The target was 3-hydroxyacyl-[acyl-carrier-protein] dehydratase FabZ.

Target sequence: MKKLELNTEEIMKILPHRYPFLLVDRIIELLPGERAVGIKNLSVNEPFFPGHFPGHPVMPGVLMIEAMAQVGACAILCDEKYQGRLGYLAGVDRIRFKRMAVPGDSLLITTEFTAIKGNIGKGKGQIKINEEMVCGGEFLFALG

Starting minibinder sequence: MNYEKGFSFLTKSEKRTLYDLLLSAIRLLKNAEVEYDSEEIEYAMHIGFIKRMIEALERLINQ

Predicted complex (target, then binder):
């Protein structure tokens, strides 16, 4: 049977991110070097909600971008060709924010590489909540 | 807006990590095309609030 999912502990073996900036709870689809789909559940206790905004919790857009990048990093860093290499988010572009995300929402995060050339990967990411588009954009990943 | 109260429960290491993440994100966003579907979304996602979060974290880290 082909493994298509990663739990949190398995993600932590691929990504260096830890509390409070590990922004992917589970990977539910993983195609090494190509794409990944992850889930991030938002609770009232996320460390960014008290400050953004007091009395009115909304996930910061920059953290949506980071979540898409972390899901993408799972796709590329799990591939044996890239094992042991460091991944960096080198650029973003064509970012669109369509909806807010709040406590109680489950983010379905998809990041897909469209090209990998040398040490640079180009991809696109999106986040949905209940099949509604929340945000999307284009990403450049650099491999060290 | 009082981001200092919202971040005060984080450890110093956690504040530093969030600070570095936000600095990196601002640099990437300054050079990107960003669109917002409404004024309400633009207000909630505005880069200016990210800058204020950074300033609050700087104050807390340097206490």
């Amino acid at each position: 049977m082909k493994k298509l999912e990663l739990n949190t502990e398995e993600i932590m073996k691929i990504l260096p991110h830890r509390y409070p900036f590990l922004l992917v709870d589970r990977i539910i689809e993983l195609l090494p070097g190509e794409r990944a789909v992850g889930i991030k559940n938002l609770s009232v206790n996320e460390p960014f909600f008290p400050g953004h905004f007091p009395g009115h919790p909304v996930m910061p857009g920059v953290l949506m971008i980071e979540a898409m990048a972390q899901v993408g990093a799972c796709a590329i860093l799990c591939d044996e060709k890239y094992q042991g290499r460091l991944g960096y988010l080198a650029g973003v572009d064509r970012i669109r924010f369509k909806r807010m995300a709040v406590p109680g929402d489950s983010l379905l995060i998809t990041t897909e590489f469209t090209a990998i050339k040398g040490n640079i990967g180009k991809g696109k990411g999106q986040i949905k909540i209940n099949e509604e588009m929340v945000c999307g954009g284009e990403f450049l990943f650099a491999l060290g | 807006m009082n981001y200092e109260k919202g971040f005060s429960f984080l450890t110093k290491s956690e504040k530093r990590t969030l600070y570095d993440l936000l600095l990196s994100a601002i640099r990437l966003l300054k050079n990107a095309e960003v669109e917002y579907d409404s004024e309400e979304i633009e207000y909630a996602m505005h880069i200016g609030f990210i800058k204020r979060m950074i300033e609050a974290l700087e104050r807390l880290i340097n206490q």

All structures and outcomes described here were computed predictions, and none was measured in an experiment.

## Candidate 1

Leu28Tyr/Asp37Trp/Ile41Gln underperformed the starting sequence in silico, so the start remained the working design. Originally, binder Leu28 lay against target Leu89, Gly91 and Val92, binder Asp37 formed salt bridges with target Arg96 and Lys98, and binder Ile41 rested on target Phe97, Lys98 and Arg99. The mutant could not be placed reliably on FabZ. Losing the acid or adding bulky rings may have been responsible.

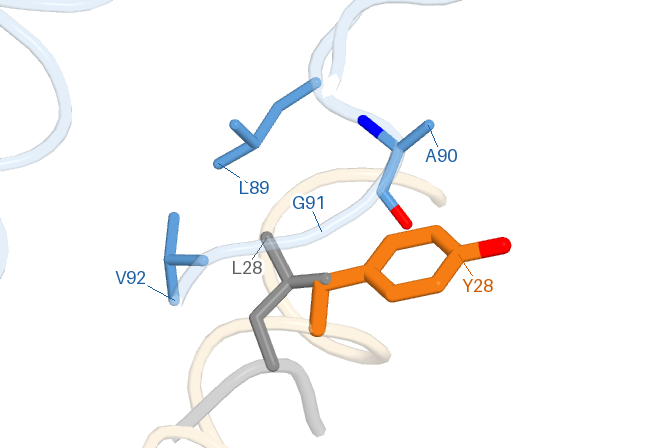
Leu28Tyr near target Leu89, Ala90, Gly91 and Val92, with the old side chain in gray, the new one in orange and target residues in blue. Only one of the repeated predictions is pictured each time, with dashes for its possible hydrogen bonds; some don't hold up in repeat predictions, and the text doesn't count them.

## Candidate 2

Tyr3Phe/Glu35Asp/Ile41Met also underperformed and was dropped. Binder Tyr3 had touched target Gly51 and His52, while the backbone of binder Glu35 had hydrogen-bonded to the target strand at Ile95 and Phe97, beside the patch covered by binder Ile41. Each mutation was chemically conservative, yet together they left no dependable model of the complex, so the cause was unresolved.

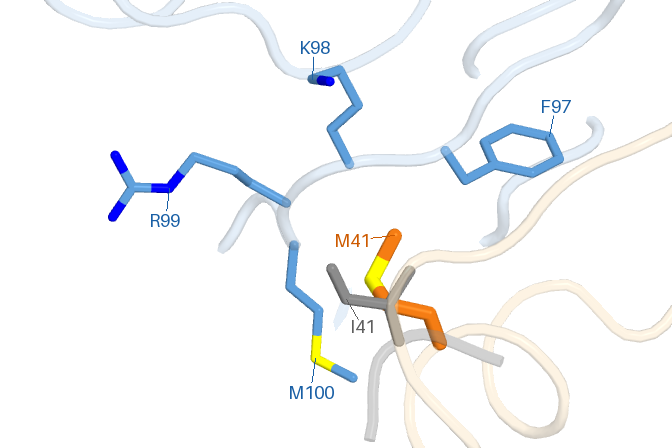
Ile41Met beside target Phe97, Lys98, Arg99 and Met100.

## Candidate 3

With Phe7Met/Leu18Gly/Leu22Phe, the binder underperformed the working design, which was retained. Binder Leu18 had rested on target Phe21, whereas binder Phe7 and Leu22 had only grazed target Pro47 and Val62, respectively. The new arrangement was too uncertain to assign contacts. Glycine removed a hydrophobic side chain and may have destabilized the second helix, although its effect could not be separated from the others.

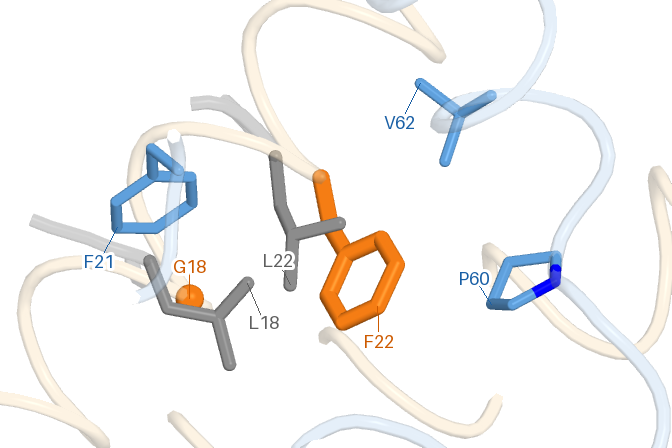
Leu22Phe and Leu18Gly with target Phe21, Pro60 and Val62.

## Candidate 4

Ile41Gln alone performed about level with the working design and was not adopted. Where isoleucine had covered target Phe97, Lys98 and Arg99, glutamine leaned on Lys98 and hydrogen-bonded to its backbone. The polar contact may have made up for the lost packing. This mutation was therefore unlikely to have caused the outcome of candidate 1 by itself.

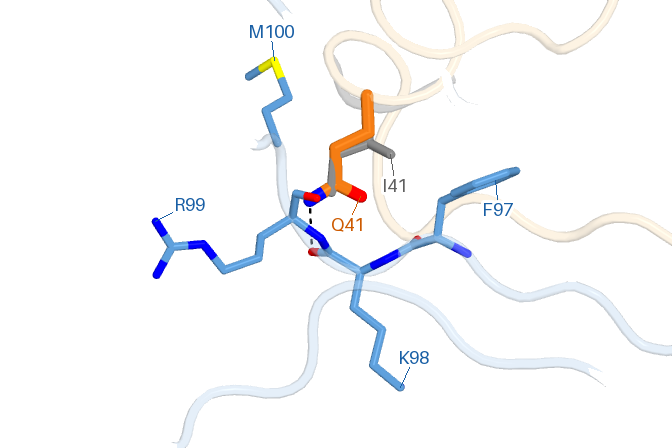
Ile41Gln next to target Phe97, Lys98, Arg99 and Met100.

## Candidate 5

Ala32Val/Met45Val/Met53Ile made little difference in silico, and the working design stood. Binder Val32 reached target Asp93 as well as Val92. Binder Val45 kept target Phe97 but gave up Met64 and Met100, and binder Ile53 only brushed target His52, where methionine had sat on target Pro60. Either these contacts mattered little or the gains and losses cancelled.

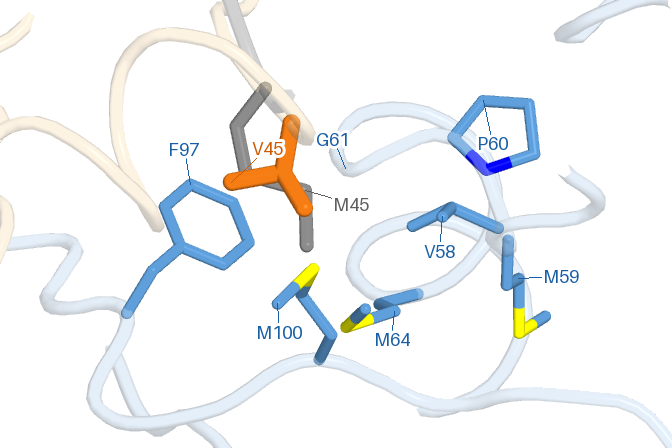
Met45Val, one of this candidate's mutations, among target residues including Pro60, Met64, Phe97 and Met100.

## Candidate 6

On its own, Met45Val roughly matched the working design and was not carried forward. The shorter, branched side chain again held target Phe97 while losing Met64 and Met100. The longer reach of methionine thus appeared dispensable in this setting.

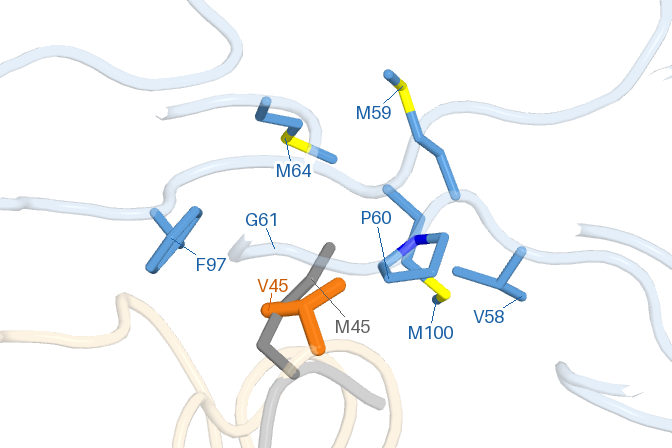
Met45Val alone, with target Val58 through Gly61, Met64, Phe97 and Met100.

## Candidate 7

Glu14Gln outperformed the working design in silico and replaced it. Binder Glu14 had touched target Pro20. Glutamine kept that contact, extended to target Phe21 and hydrogen-bonded to the backbone of target Tyr19. An amide can donate a hydrogen bond where a carboxylate cannot, and a neutral group probably suited this largely nonpolar loop better. Elsewhere, binder Leu22, Glu35 and Ala44 gained packing against target Val62, Arg96 and Phe53, respectively.

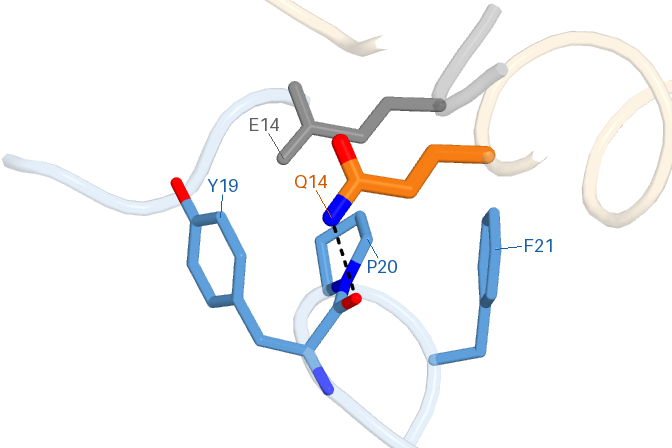
Glu14Gln at target Tyr19, Pro20 and Phe21.

## Candidate 8

Leu10Phe/Ala25Leu/Glu33Arg outperformed the Gln14 design, and all three mutations were carried forward. Binder Phe10 spread over target Tyr19, Pro20 and Pro47, where leucine had met only Pro20. Binder Leu25 settled against target Val62, which alanine had scarcely reached.

At binder position 33, glutamate had formed a salt bridge with target Arg94 while lying near the like charge of target Asp93. Arginine reversed this, pairing with Asp93 and lying against Arg94, with the backbone hydrogen bonds preserved. Since one charge conflict replaced another, better hydrophobic filling was a plausible source of the gain, but no mutation was tested alone.

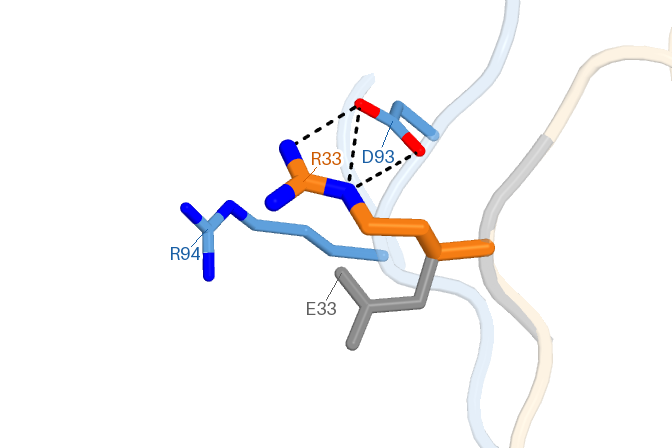
Glu33Arg beside target Asp93 and Arg94.

## Candidate 9

Ile41Tyr underperformed in silico and was discarded. Tyrosine stayed on target Lys98, Arg99 and Met100 but left Phe97, and binder Asp37 lost its salt bridge to target Lys98. Glutamine at this position had also left Phe97 without penalty, so the likelier explanation was that the large ring disturbed its neighbors.

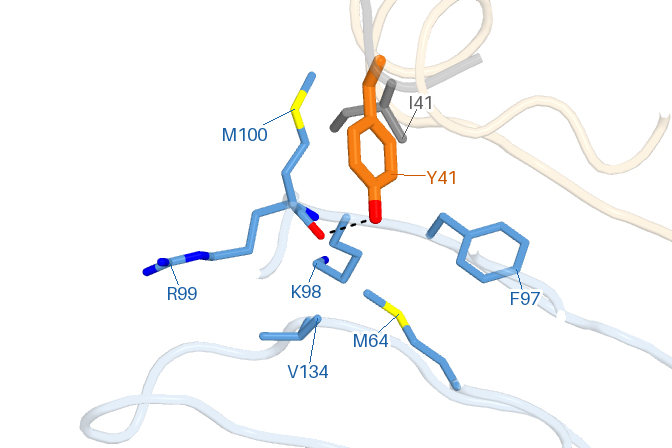
Ile41Tyr with target Met64, Phe97 through Met100, and Val134.

## Candidate 10

Tyr36Ile underperformed the working design by a wide margin and was not kept. Binder Tyr36, on the short strand that paired with the target, had laid its ring against target Phe97. Isoleucine hardly reached that residue. Although β-branched side chains generally favor strands, this site seemed to need the length and flat surface of an aromatic ring.

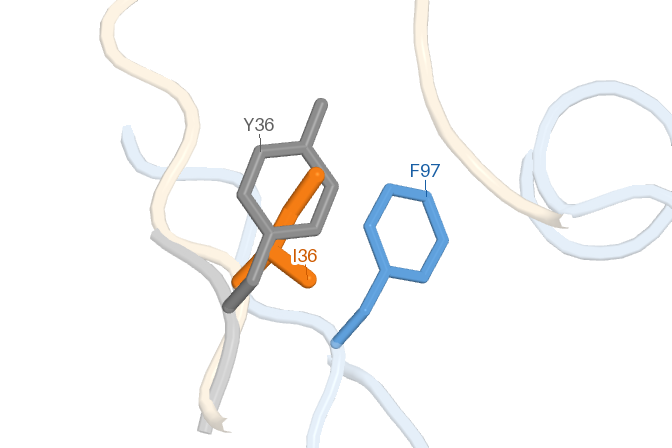
Tyr36Ile next to target Phe97.

## Candidate 11

Tyr3His/Phe7Ala/Leu25Phe heavily underperformed, leaving the working design unchanged. Binder His3 kept the hydrogen bond to the backbone of target Gly51 but lost target His52, and binder Ala7 gave up the contact with target Pro47. Binder Phe25 spread beyond target Val62 to Ile65, Glu66 and Leu89. That wider footprint did not rescue the candidate, perhaps because the first helix had lost packing or because the new ring crowded its site.

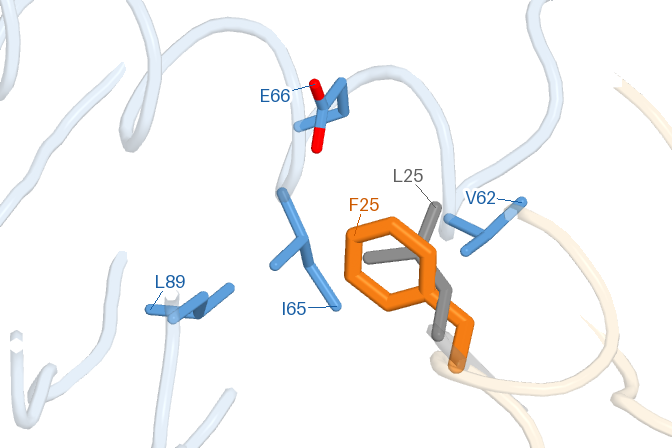
Leu25Phe among target Val62, Ile65, Glu66 and Leu89.

## Candidate 12

Tyr3Phe/Leu18Phe/Glu42Arg far outperformed the working design in silico and took its place. Binder Phe3 gave up the hydrogen bond to target Gly51 but lay against target Phe48 as well as Gly51 and His52. Binder Phe18 made solid contact with target Phe21, which leucine had by then only skimmed. Neither residue at binder position 42 touched the target consistently.

Better aromatic packing was a reasonable interpretation, though the credit could not be divided, and Tyr3Phe had also been part of the underperforming candidate 2. Binder Gln14 lost its hydrogen bond to target Tyr19, suggesting that this bond was not essential.

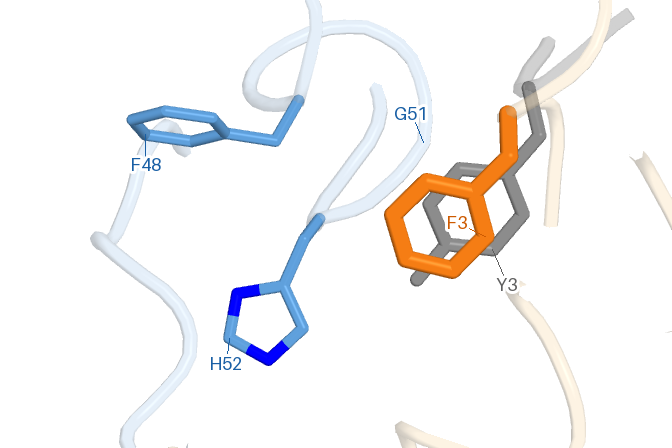
Tyr3Phe with target Phe48, Gly51 and His52.

## Candidate 13

Phe3Ile/Gln14Phe/Glu40Trp underperformed severely and was set aside. Binder Ile3 made only glancing contact with target Gly51 and Pro54, losing the packing that the ring had provided. Binder Phe14 covered target Pro20, Phe21 and Pro47, but binder Phe7 and Phe10 came away from Pro47 and Pro20, respectively. Binder Trp40 touched target Met100, as glutamate had. The new ring at position 14 may have competed for surface that was already occupied, compounding the loss at position 3.

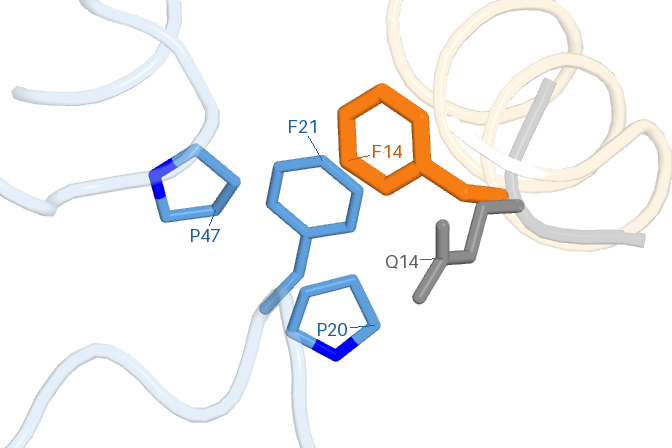
Gln14Phe near target Pro20, Phe21 and Pro47, with the previous binder superimposed on the new pose.

## Candidate 14

The single mutation Phe18Ile greatly underperformed in silico, so phenylalanine stayed. Isoleucine still touched target Phe21 and added Pro20, so its own contacts did not explain the drop. However, binder Thr17 lost target Phe21, and binder Leu28 lost target Ala90 and Gly91. Replacing a flat ring with a β-branched side chain may have changed how the whole second helix sat.

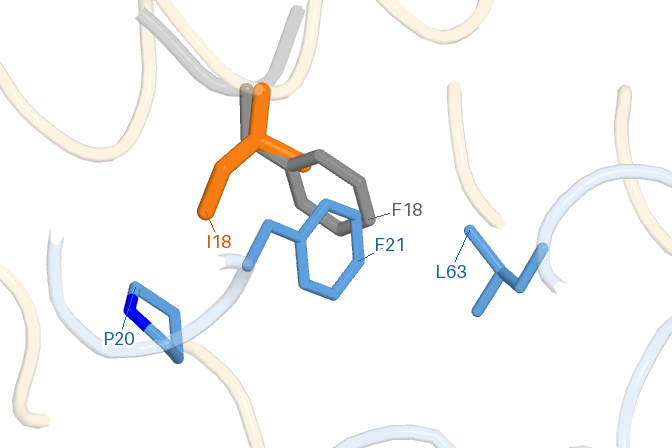
Phe18Ile beside target Pro20, Phe21 and Leu63.

## Candidate 15

Met1Gln likewise underperformed by a large margin and was dropped. Binder Met1 had merely grazed target Gly51, and glutamine found no lasting partner. Farther away, binder Ile47 lost target Val62 and Phe97, while binder Leu29 gained target Val62 and Ile65. The local contacts offered no clear reason for so large an effect.

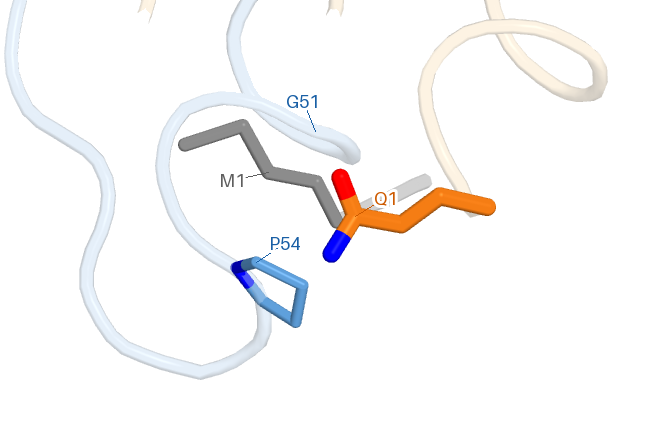
Met1Gln near target Gly51 and Pro54, with the previous binder overlaid on the new pose.

## Candidate 16

With Ile41Asp, the binder fell far below the working design in silico, and isoleucine was retained. Packing against target Phe97, Lys98 and Arg99 dwindled to marginal contact, and binder Ile47 lost target Val62 and Phe97. Aspartate formed no salt bridge despite its basic neighbors. Given that glutamine had been tolerated in an earlier design, aspartate was probably too short to find a partner that would offset partial burial of its charge.

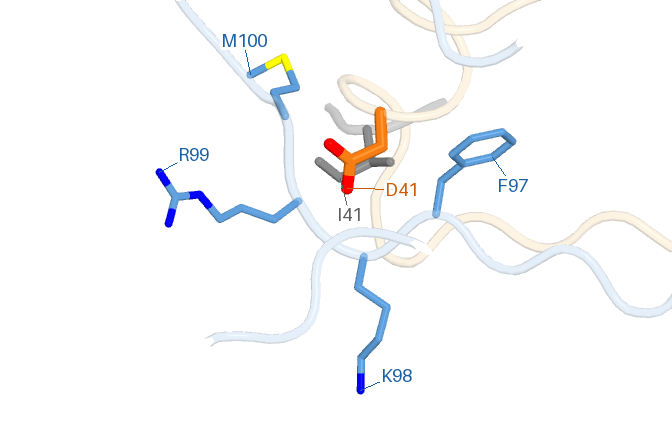
Ile41Asp with target Phe97, Lys98, Arg99 and Met100.

## Candidate 17

Gln14Lys/Leu28Ala/Ile47Leu strongly underperformed and was not adopted. Binder Lys14 left target Pro20 and sat near the like charge of target Arg18. Binder Ala28 kept target Leu89 and Gly91 but lost Ala90, and binder Leu47 kept target Val62 but lost Phe97. The binder also moved on the surface, drawing its Phe3 away from target Gly51 and His52. Charge repulsion and thinner packing could both have contributed.

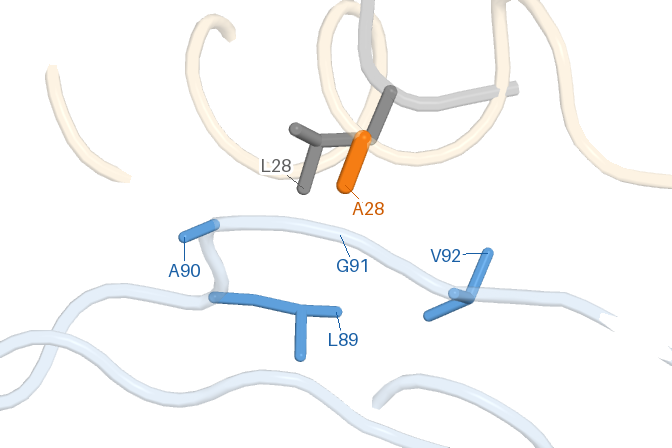
Leu28Ala against target Leu89, Ala90, Gly91 and Val92.

## Candidate 18

Tyr36Asp/Glu39Gln/Met45Tyr underperformed the working design drastically and was discarded. Binder Asp36 traded packing on target Phe97 for a salt bridge with target Arg96. Binder Gln39 newly touched Arg96 and hydrogen-bonded to the Phe97 backbone. Binder Tyr45 only brushed target Phe53, vacating the site between target Met64, Phe97 and Met100. The binder shifted, and its Arg33 lost backbone pairing with target Ile95. The added polar contacts apparently could not replace the hydrophobic ones, consistent with the cost of removing the ring in candidate 10.

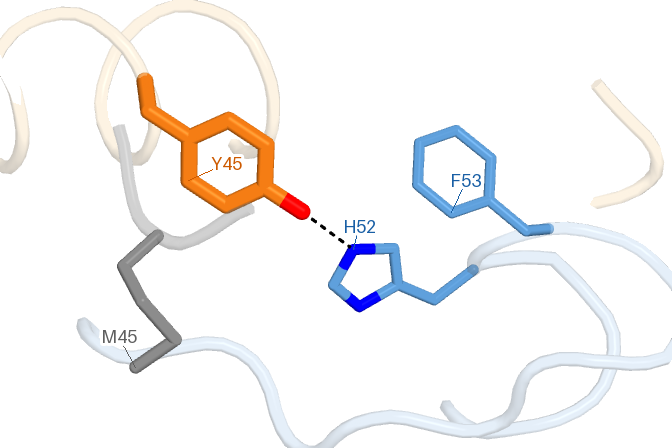
Met45Tyr near target His52 and Phe53, with the previous binder aligned to the new pose.

## Final design

The best design overall was candidate 12, which far outperformed the start in silico and had a confidently predicted interface. It carried Tyr3Phe/Leu10Phe/Glu14Gln/Leu18Phe/Ala25Leu/Glu33Arg/Glu42Arg.

Final sequence: MNFEKGFSFFTKSQKRTFYDLLLSLIRLLKNARVEYDSEEIRYAMHIGFIKRMIEALERLINQ

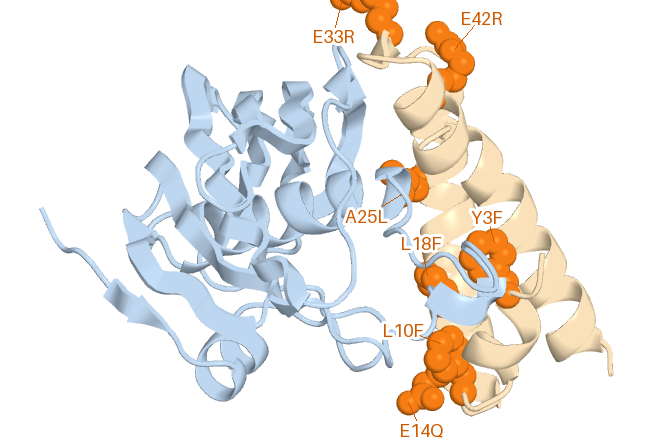
The whole final complex, with the target in pale blue, the binder in pale orange and side chains that differ from the start as orange spheres.

## What the predictions favored

Along the target strand around Ile95 and Phe97, the predictions favored backbone pairing by binder residues 33 to 37, with hydrophobic cover over target Phe97. Binder Tyr36 was strongly preferred to isoleucine, and binder Val34, Ile41, Met45 and Ile47 completed that cover. Position 45 tolerated valine, and position 41 tolerated glutamine but not tyrosine or aspartate. Salt bridges ran from binder Arg33 to target Asp93 and from binder Asp37 to target Arg96 and Lys98, although their separate value was untested.

Over the target loops bearing Pro20, Phe21 and Pro47 through His52, the favored binder presented phenylalanines at positions 3, 7, 10 and 18, with a neutral amide at 14. Single mutations supported Phe18 over isoleucine and Gln14 over glutamate. Evidence for the other rings came only from combined mutations, as did that for binder Leu25 on target Val62 and binder Leu28 on target Leu89 through Gly91.

The predictions argued against swapping interface rings for smaller or β-branched side chains, placing a charge at binder position 14, and trading the cover on target Phe97 for salt bridges. They also disfavored glutamine in place of binder Met1, for reasons the contacts left unclear. Larger side chains tended to be favored when they reached uncovered target surface while leaving the binder's neighboring contacts largely in place.